Mutating a nanobody against a DUF4259 domain protein

The starting design was a nanobody (VHH) modelled against a DUF4259 domain-containing protein from Limnoglobus roseus. All structures were predictions, and the binding outcomes were computed from their interfaces rather than measured.

Target: MGSWGPEPWANDTASDWYDDLFEQTGFARRVEEAMRLDVSGDEETVRAAAYLVVVLARGTVWPGDRRAVLELAASKLQEMLDREDELDLPDHHLDRVREELQVLRDRLAGGRG

Starting design: QVQLVESGGGLVQAGGSLRLSCAASESSFRLILVGWFRQAPGPEREFVATIVVEFGIAYYRNSVKGRFTISRDNAKNTVYLQMNNMKPEDTAVYYCAAIALPKGNLDILYLYWGQGTQVTVSS

In silico complex, binder last:
């Protein structure tokens, strides 16, 4: 019932929740579709989808090609930074985007482990 | 540690409404996803709804779309499930659950469950 370790997949109950969520809602597909929206028209939606990848696309949690979804999220966050003047994002939002992008890049660089 | 406290369960006639609340008791964690699950008599717990707390984006089991609405009140650190047009098949123990991060750490996720609240829909 409780957690046995720090990772979300380190217990049977958490694994069952992810399986139910992903299976019953098409969660991964919906997140990927949201990330592919144009940042200039749907910045908040793209940002939310990328954040979910930052948090959930790890280990055996995310179904399908985990590296591909990490690369997509990183590219969309980088696009937001490249277009920051156009998007007129507040500085504290940009700081969080930079932090999240660094997490994604670290995972992509260490993709074997 | 996060403690989740459900409230709002009870008995309702078919077609009626109930509002469940899930209040979190800890501020040293950031709640990422908060969801509702339910377990009827029988073997399986099923997903009902989840909300991405930071952004307010909701996902629902298909059978409850249009009848149930999940929402949040960040000032009260509380998530709600508004259940309208209820049916006997909605009868179950409803559990709130949360995926949370310690503040300042993006690498560690925890899963917490509430104690459950009984919802009964009479014909």
């Amino acid at each position: 019932m409780g957690s046995w370790g720090p990772e979300p997949w380190a217990n049977d109950t958490a694994s069952d929740w992810y399986d139910d969520l992903f299976e019953q809602t098409g969660f991964a597909r919906r997140v990927e579709e949201a990330m592919r929206l144009d940042v200039s028209g749907d910045e908040e939606t793209v940002r939310a989808a990328a954040y979910l990848v930052v948090v959930l696309a790890r280990g055996t949690v995310w179904p399908g090609d985990r590296r591909a979804v990490l690369e997509l999220a990183a590219s969309k966050l980088q696009e937001m930074l490249d277009r920051e003047d156009e998007l007129d994002l507040p500085d504290h939002h940009l700081d969080r985007v930079r932090e999240e992008l660094q997490v994604l890049r670290d995972r992509l660089a260490g993709g074997r482990g | 540690q996060v403690q989740l406290v459900e409230s709002g369960g009870g008995l309702v006639q078919a077609g009626g409404s109930l509002r469940l609340s899930c209040a979190a008791s800890e501020s040293s964690f950031r709640l990422i996803l908060v969801g509702w699950f339910r377990q009827a008599p029988g073997p399986e717990r099923e997903f009902v709804a989840t909300i991405v707390v930071e952004f307010g984006i909701a996902y629902y089991r298909n059978s409850v779309k249009g009848r149930f609405t999940i929402s949040r009140d960040n000032a009260k650190n509380t998530v709600y499930l508004q259940m309208n047009n209820m049916k006997p098949e909605d009868t179950a123990v409803y559990y709130c659950a949360a995926i949370a991060l310690p503040k300042g750490n993006l690498d560690i996720l925890y899963l917490y469950w509430g104690q459950g609240t009984q919802v009964t829909v009479s014909s």

Numbering ran sequentially along each chain, not by an antibody scheme. The nanobody lay across a largely helical surface. Its I32 (CDR1) and F55 (CDR2) met target Y51, and Y59 (CDR2) rested on target F27 and R30. Framework F37 and CDR3 residues A97, I99 and L111 gathered around target W17, while L106 and D107 made backbone hydrogen bonds to target R58.

1. The variant with I to T at position 32 (CDR1) and F to A at position 55 (CDR2) was predicted to bind far less tightly than the starting design. No reliable pose emerged. I32 had covered target Y51 and V55, and F55 target A48 and Y51, so the smaller replacements probably left this nonpolar patch poorly covered.

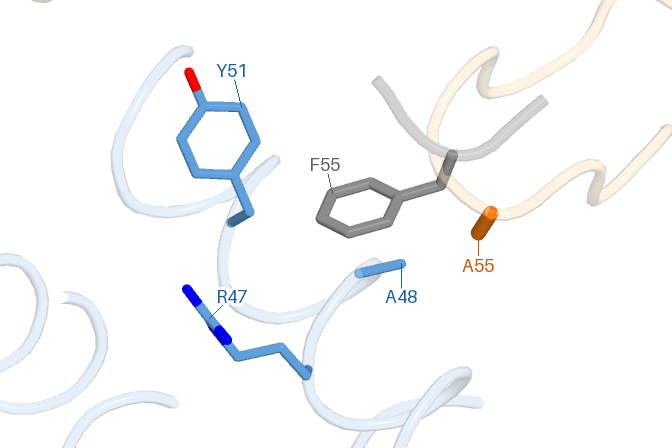
F to A at position 55 near target R47, A48 and Y51, with the old side chain gray, the new one orange and target residues blue. These views use one predicted model apiece and draw its polar contacts as dashes; the text follows the consensus of the predictions, so the two can differ.

2. With V to I at position 52 (CDR2), L to W at position 106 and L to H at position 111 (both CDR3), predicted affinity rose greatly. W106 kept the leucine's contacts with target R58, E99 and V103, added packing on Y51, V54, V55 and E100, and hydrogen-bonded to E99 and, through backbone, R107. A broad indole with an NH donor suits such mixed surroundings. I52 reached target Y51 as well as L52, while H111 kept A14 but lost W17. No mutation was tested alone, and all three were carried forward.

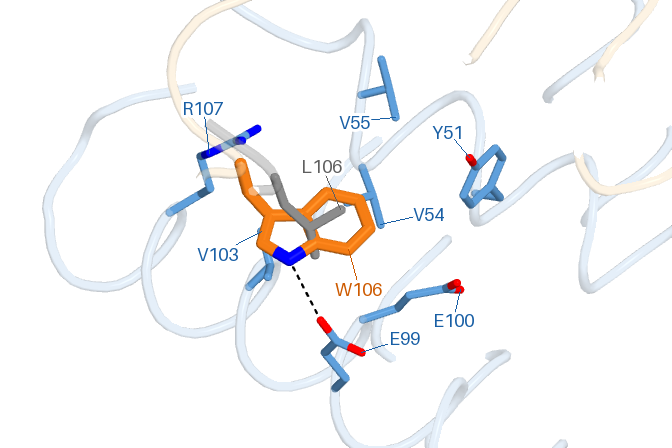
L to W at position 106 among target Y51, V54, V55, E99, E100, V103 and R107.

3. L to W at position 33 (CDR1) with F to I at position 55 was expected to lower affinity sharply against the best design so far. The complex had no dependable pose. L33 had only grazed target W17, L21, L52 and L56, but tryptophan may have overfilled that space. Isoleucine also lacked the ring that had lain on target E44, R47, A48 and Y51.

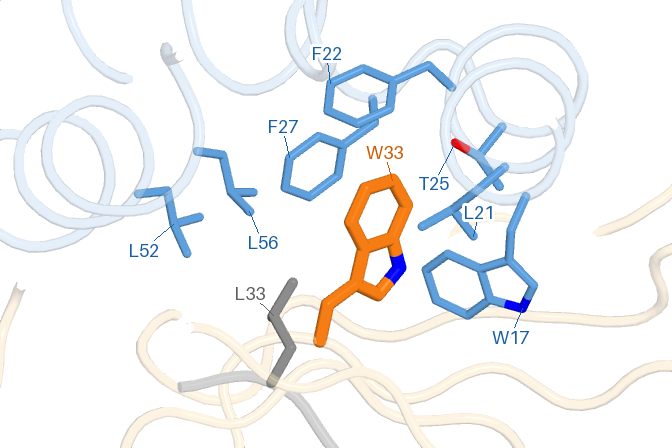
L to W at position 33 near target W17, L21, F27, L52 and L56.

4. The variant with F to I at position 55 and Y to D at position 59 was modelled as binding far less tightly. Its placement was uncertain. Besides the F55 ring, it gave up a tyrosine lying on target F27, R30 and L52. Aspartate could in principle pair with that arginine, but is a poor cover for the nonpolar neighbours.

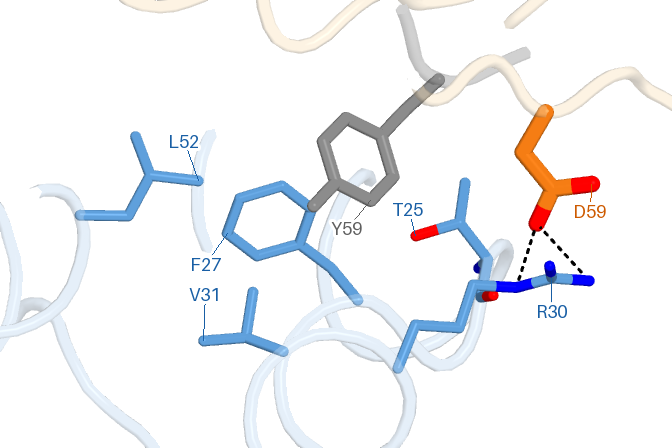
Y to D at position 59 near target T25, F27, R30 and L52.

5. With T to S at position 50 (CDR2) and I to L at position 108 (CDR3), computed affinity fell steeply. S50 only brushed target L21, whereas threonine had brushed W17 too. L108 lost the isoleucine's packing on target P8 and grazed R58. Elsewhere, binder F47 and Y59 lost contacts while L33 and L101 gained some. These modest shifts did not explain so large a drop.

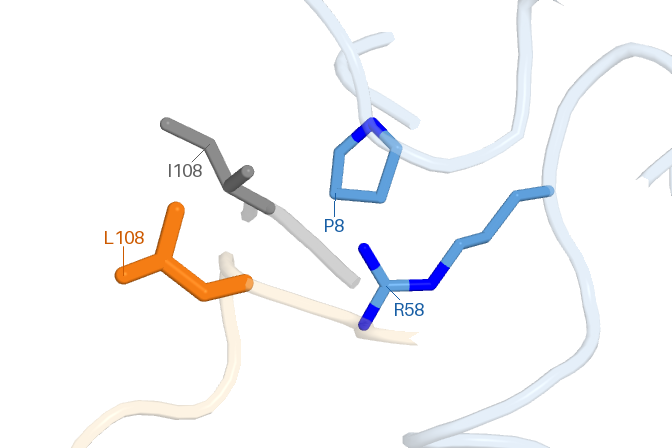
I to L at position 108 near target P8 and R58.

6. R to E at position 30 (CDR1) with H to W at position 111 was expected to lower affinity greatly. E30 gained a hydrogen bond to target Y51 and a salt bridge to R96, but binder E54 lost its own bridge to R96, so the charge pair had merely changed hands. W111 packed on target A14 as histidine had, and binder Y110 left target P6. The cause of the loss was unclear.

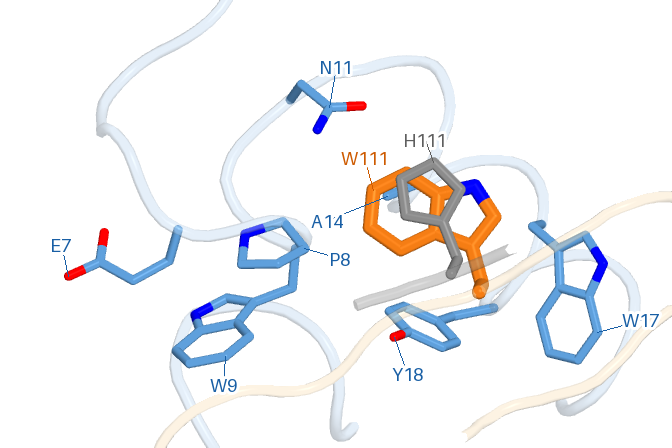
H to W at position 111 near target P8, W9, A14 and W17.

7. The variant with A to I at position 97 and I to V at position 108 (both CDR3) was predicted to bind more tightly, and became the best design so far. I97 stayed on target W17 with more nonpolar bulk, while V108 gave up P8 and skimmed R58. Binder F37 and R45 gained target T13 and F47 gained W17, although W106 lost V55 and W113 lost W17. The framework may have settled more favorably.

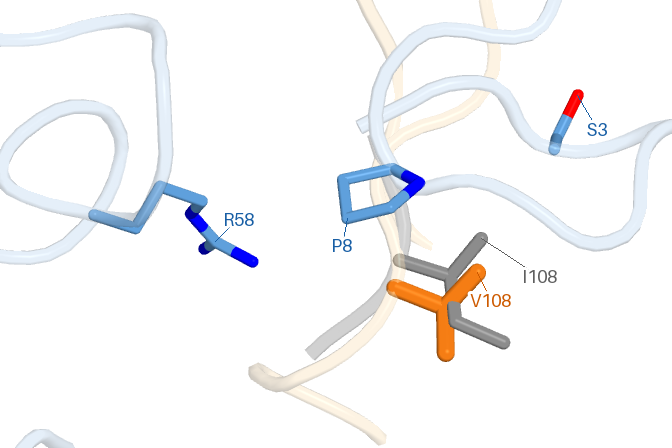
I to V at position 108 near target S3, P8 and R58.

8. With W to P at position 106, V to I at position 108 and Y to G at position 110, all in CDR3, predicted affinity dropped sharply. No trustworthy pose was found. V108 and Y110 had hardly met the target, making W106 the likeliest loss. Proline has neither a backbone NH nor a ring able to span target Y51, V54 and V103.

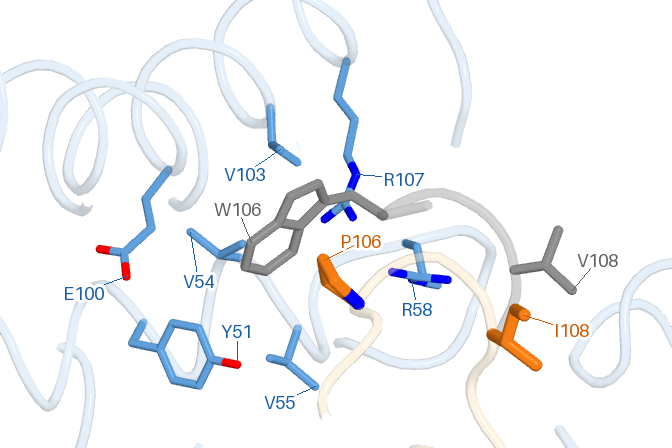
W to P at position 106 and V to I at position 108 near target Y51, V54, R58, V103 and R107.

9. L to D at position 33 with Y to K at position 110 was expected to weaken binding greatly. The nanobody could not be placed reliably. L33 had packed on target W17, while Y110 only grazed W4. Burying a carboxylate in the leucine's nonpolar surroundings was a plausible cost.

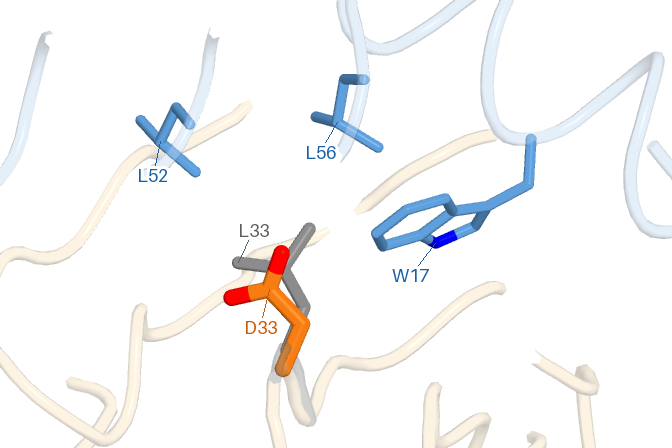
L to D at position 33, laid onto the earlier design's pose, near target W17, L52 and L56.

10. The variant with F to W at position 55 and Y to R at position 110 was predicted to bind far less tightly. W55 kept target R47, A48 and Y51 but lost E44, and R110 found no lasting partner. The pose moved, breaking the salt bridge from binder R45 to target D16 and the backbone hydrogen bond from binder F47 to target D20. Either the larger ring or the new charge could have displaced it.

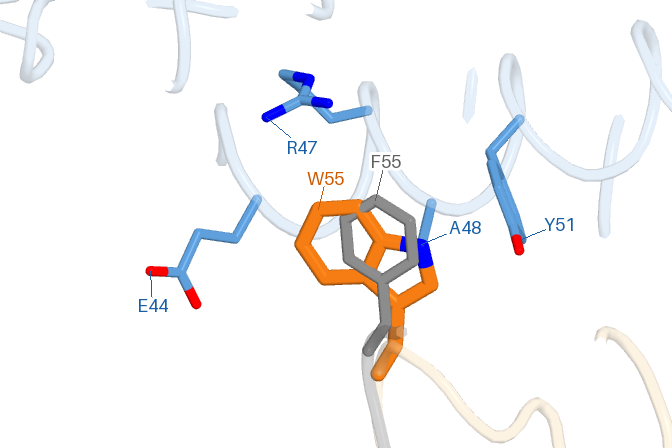
F to W at position 55 near target E44, R47, A48 and Y51.

11. With I to Y at position 97 and L to Y at position 109 (CDR3), modelled affinity fell steeply. No convincing pose remained. I97 had packed on target W17 and L109 on target R58. The space beside R58 may have been too tight for tyrosine, or a hydroxyl may have been buried at 97.

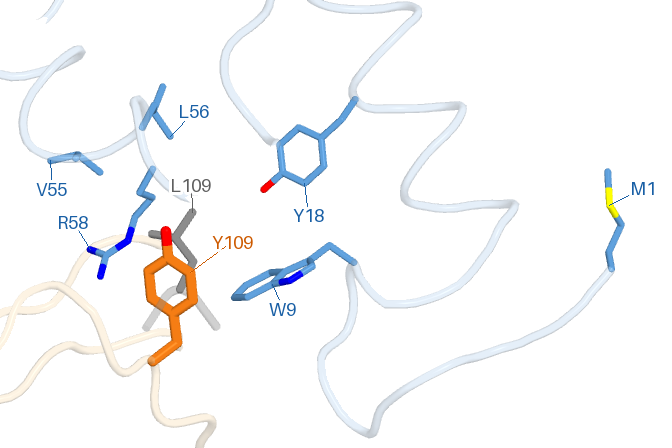
L to Y at position 109 near target W9, Y18, V55 and R58.

12. I to M at position 52 with I to F at position 97 was expected to raise affinity, and both were carried forward. Flexible M52 kept target Y51 and L52, while F97 left W17 and just reached L21. Binder L33, F47 and Y59 gained target F27, Q24 and T25 respectively, as F37 and R45 let go of T13. The benefit may have come from this reseating, since neither mutated residue added firm contacts.

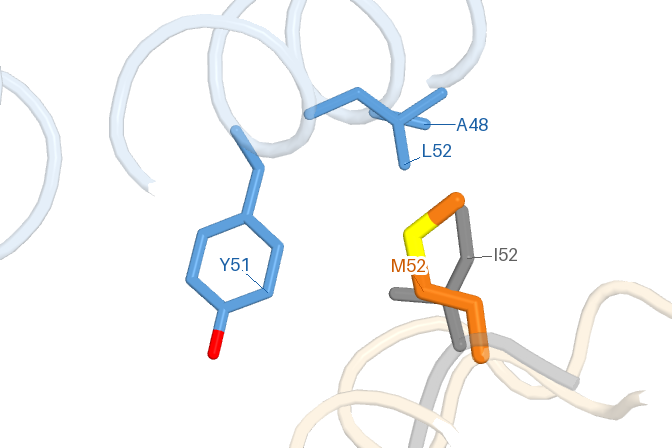
I to M at position 52 near target A48, Y51 and L52.

13. The variant with E to Q at position 54 (CDR2) and V to E at position 108 was predicted to bind about as tightly as the best design so far, and was not kept. Q54 retained packing on target Y51 but lost the salt bridge to R96. E108, like valine, only skimmed target R58. The bridge seemed dispensable, unless the two mutations offset each other.

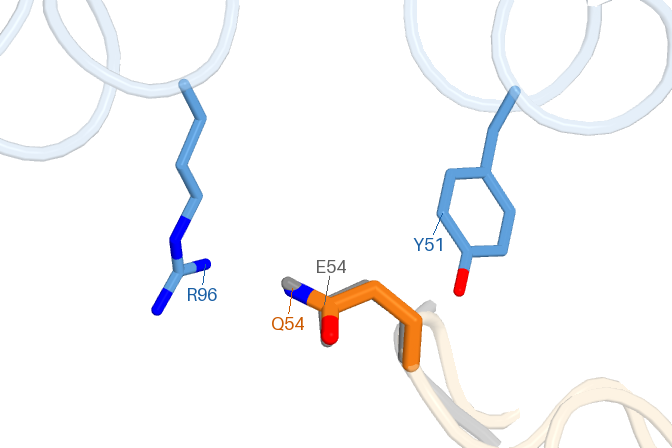
E to Q at position 54 near target Y51 and R96.

14. With Y to F at position 59 and L to R at position 109, predicted affinity fell greatly. The pose became unreliable. Y59 had lain on target T25, F27 and R30, and phenylalanine removed only its hydroxyl. Arginine put a positive charge where leucine had packed on target R58, making repulsion a reasonable suspect.

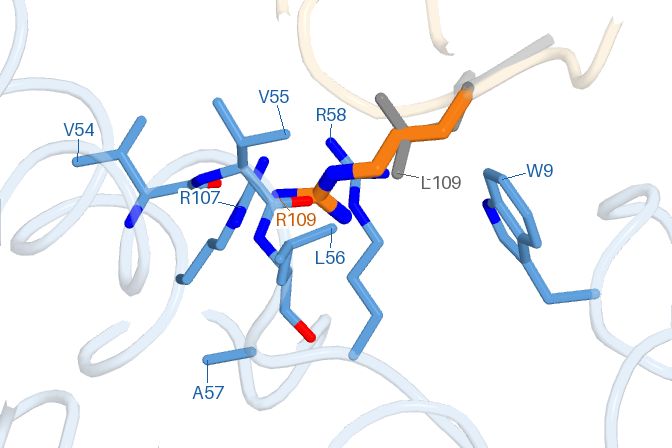
L to R at position 109, laid onto the earlier design's pose, near target V55, R58 and R107.

15. Y to W at position 59 with H to L at position 111 was expected to lower affinity sharply. W59 kept target F27 and R30 but traded T25 for L52. L111 kept target W17 but traded W9 for W4 and A14. Binder L33 lost target F27, and the backbone hydrogen bond from binder F47 moved from target D20 to Q24. Contacts were mostly exchanged and did not clearly explain the result.

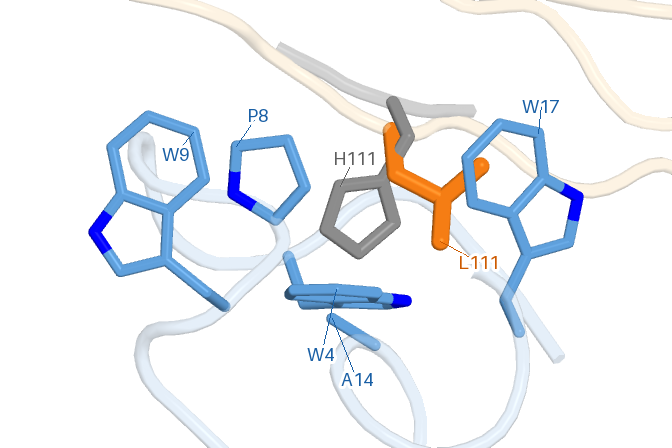
H to L at position 111 near target W4, W9, A14 and W17.

16. The variant with R to Y at position 30 and I to W at position 99 (CDR3) was computed to bind far less tightly. It had no well-defined pose, despite removing a positive charge near target R96. I99 had fitted against target W17 and Y18, where tryptophan may have been too bulky.

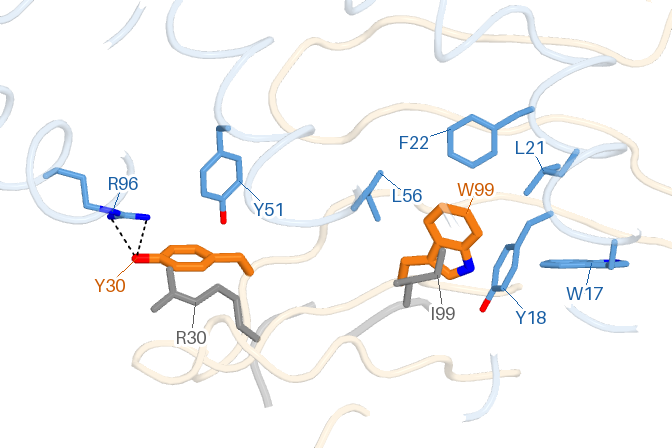
I to W at position 99 and R to Y at position 30 near target W17, Y18, Y51 and R96.

17. With F to G at position 55 and H to A at position 111, expected affinity dropped steeply. No credible pose was obtained. One ring had covered target R47, A48 and Y51, the other target W9 and W17, so the pair probably stripped packing from both ends of the interface.

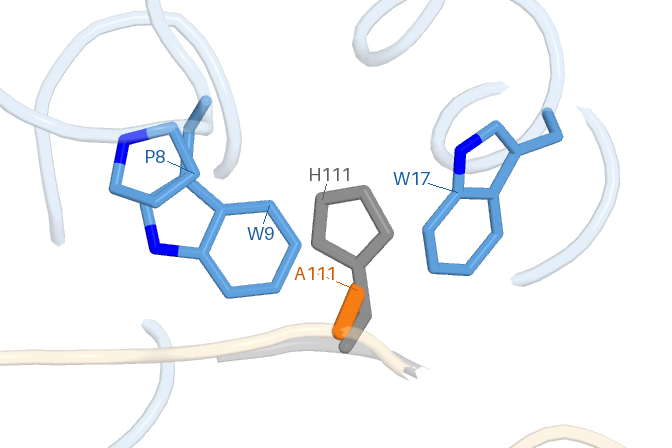
H to A at position 111, laid onto the earlier design's pose, near target P8, W9 and W17.

18. E to V at position 54, F to I at position 55 and I to V at position 99 were together expected to lower affinity greatly. The placement was again uncertain. They removed the charge paired with target R96, the ring on target Y51 and some bulk against target W17 and Y18. Given variant 13, the lost packing was a likelier cause than the lost charge.

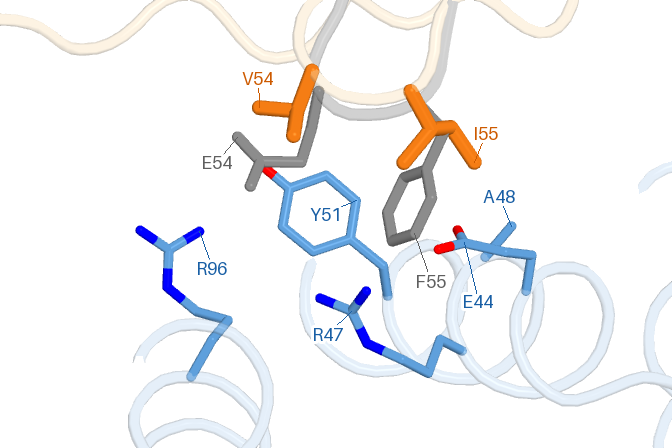
F to I at position 55 and E to V at position 54, laid onto the earlier design's pose, near target R47, A48, Y51 and R96.

Variant 12 was the best overall, predicted to bind far more tightly than the start and with a confidently modelled interface. Its new residues were M52, F97, W106, V108 and H111.

Final design: QVQLVESGGGLVQAGGSLRLSCAASESSFRLILVGWFRQAPGPEREFVATIMVEFGIAYYRNSVKGRFTISRDNAKNTVYLQMNNMKPEDTAVYYCFAIALPKGNWDVLYHYWGQGTQVTVSS

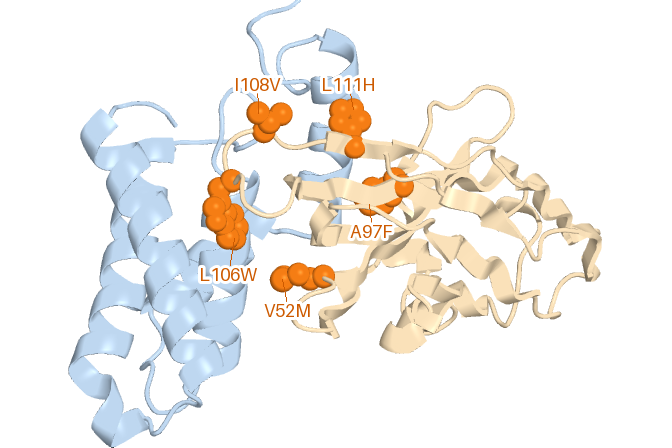
The whole final complex, with the target pale blue, the binder pale orange and side chains that differ from the start as orange spheres.

The predictions favored close-fitting aromatic and aliphatic side chains, though mutations always came in groups, so individual preferences remained inferences. Around target Y51, they favored binder I32, M52 and F55, plus W106 reaching across to target E99 and V103. Every variant that replaced F55 fared far worse. Target T25 and F27 suited binder Y59, with L33 beside F27 and framework F47 along target D20 to T25. Target W17 suited binder I99 and H111, with a sizeable nonpolar residue at 97 nearby. Target R58 suited backbone hydrogen bonds from binder 106 and 107, and leucine at 109. The predictions argued against shrinking these anchors, enlarging 33, 99 or 109, or placing charges at 33, 59 or 109, and gave little reason to pursue salt bridges to target R96.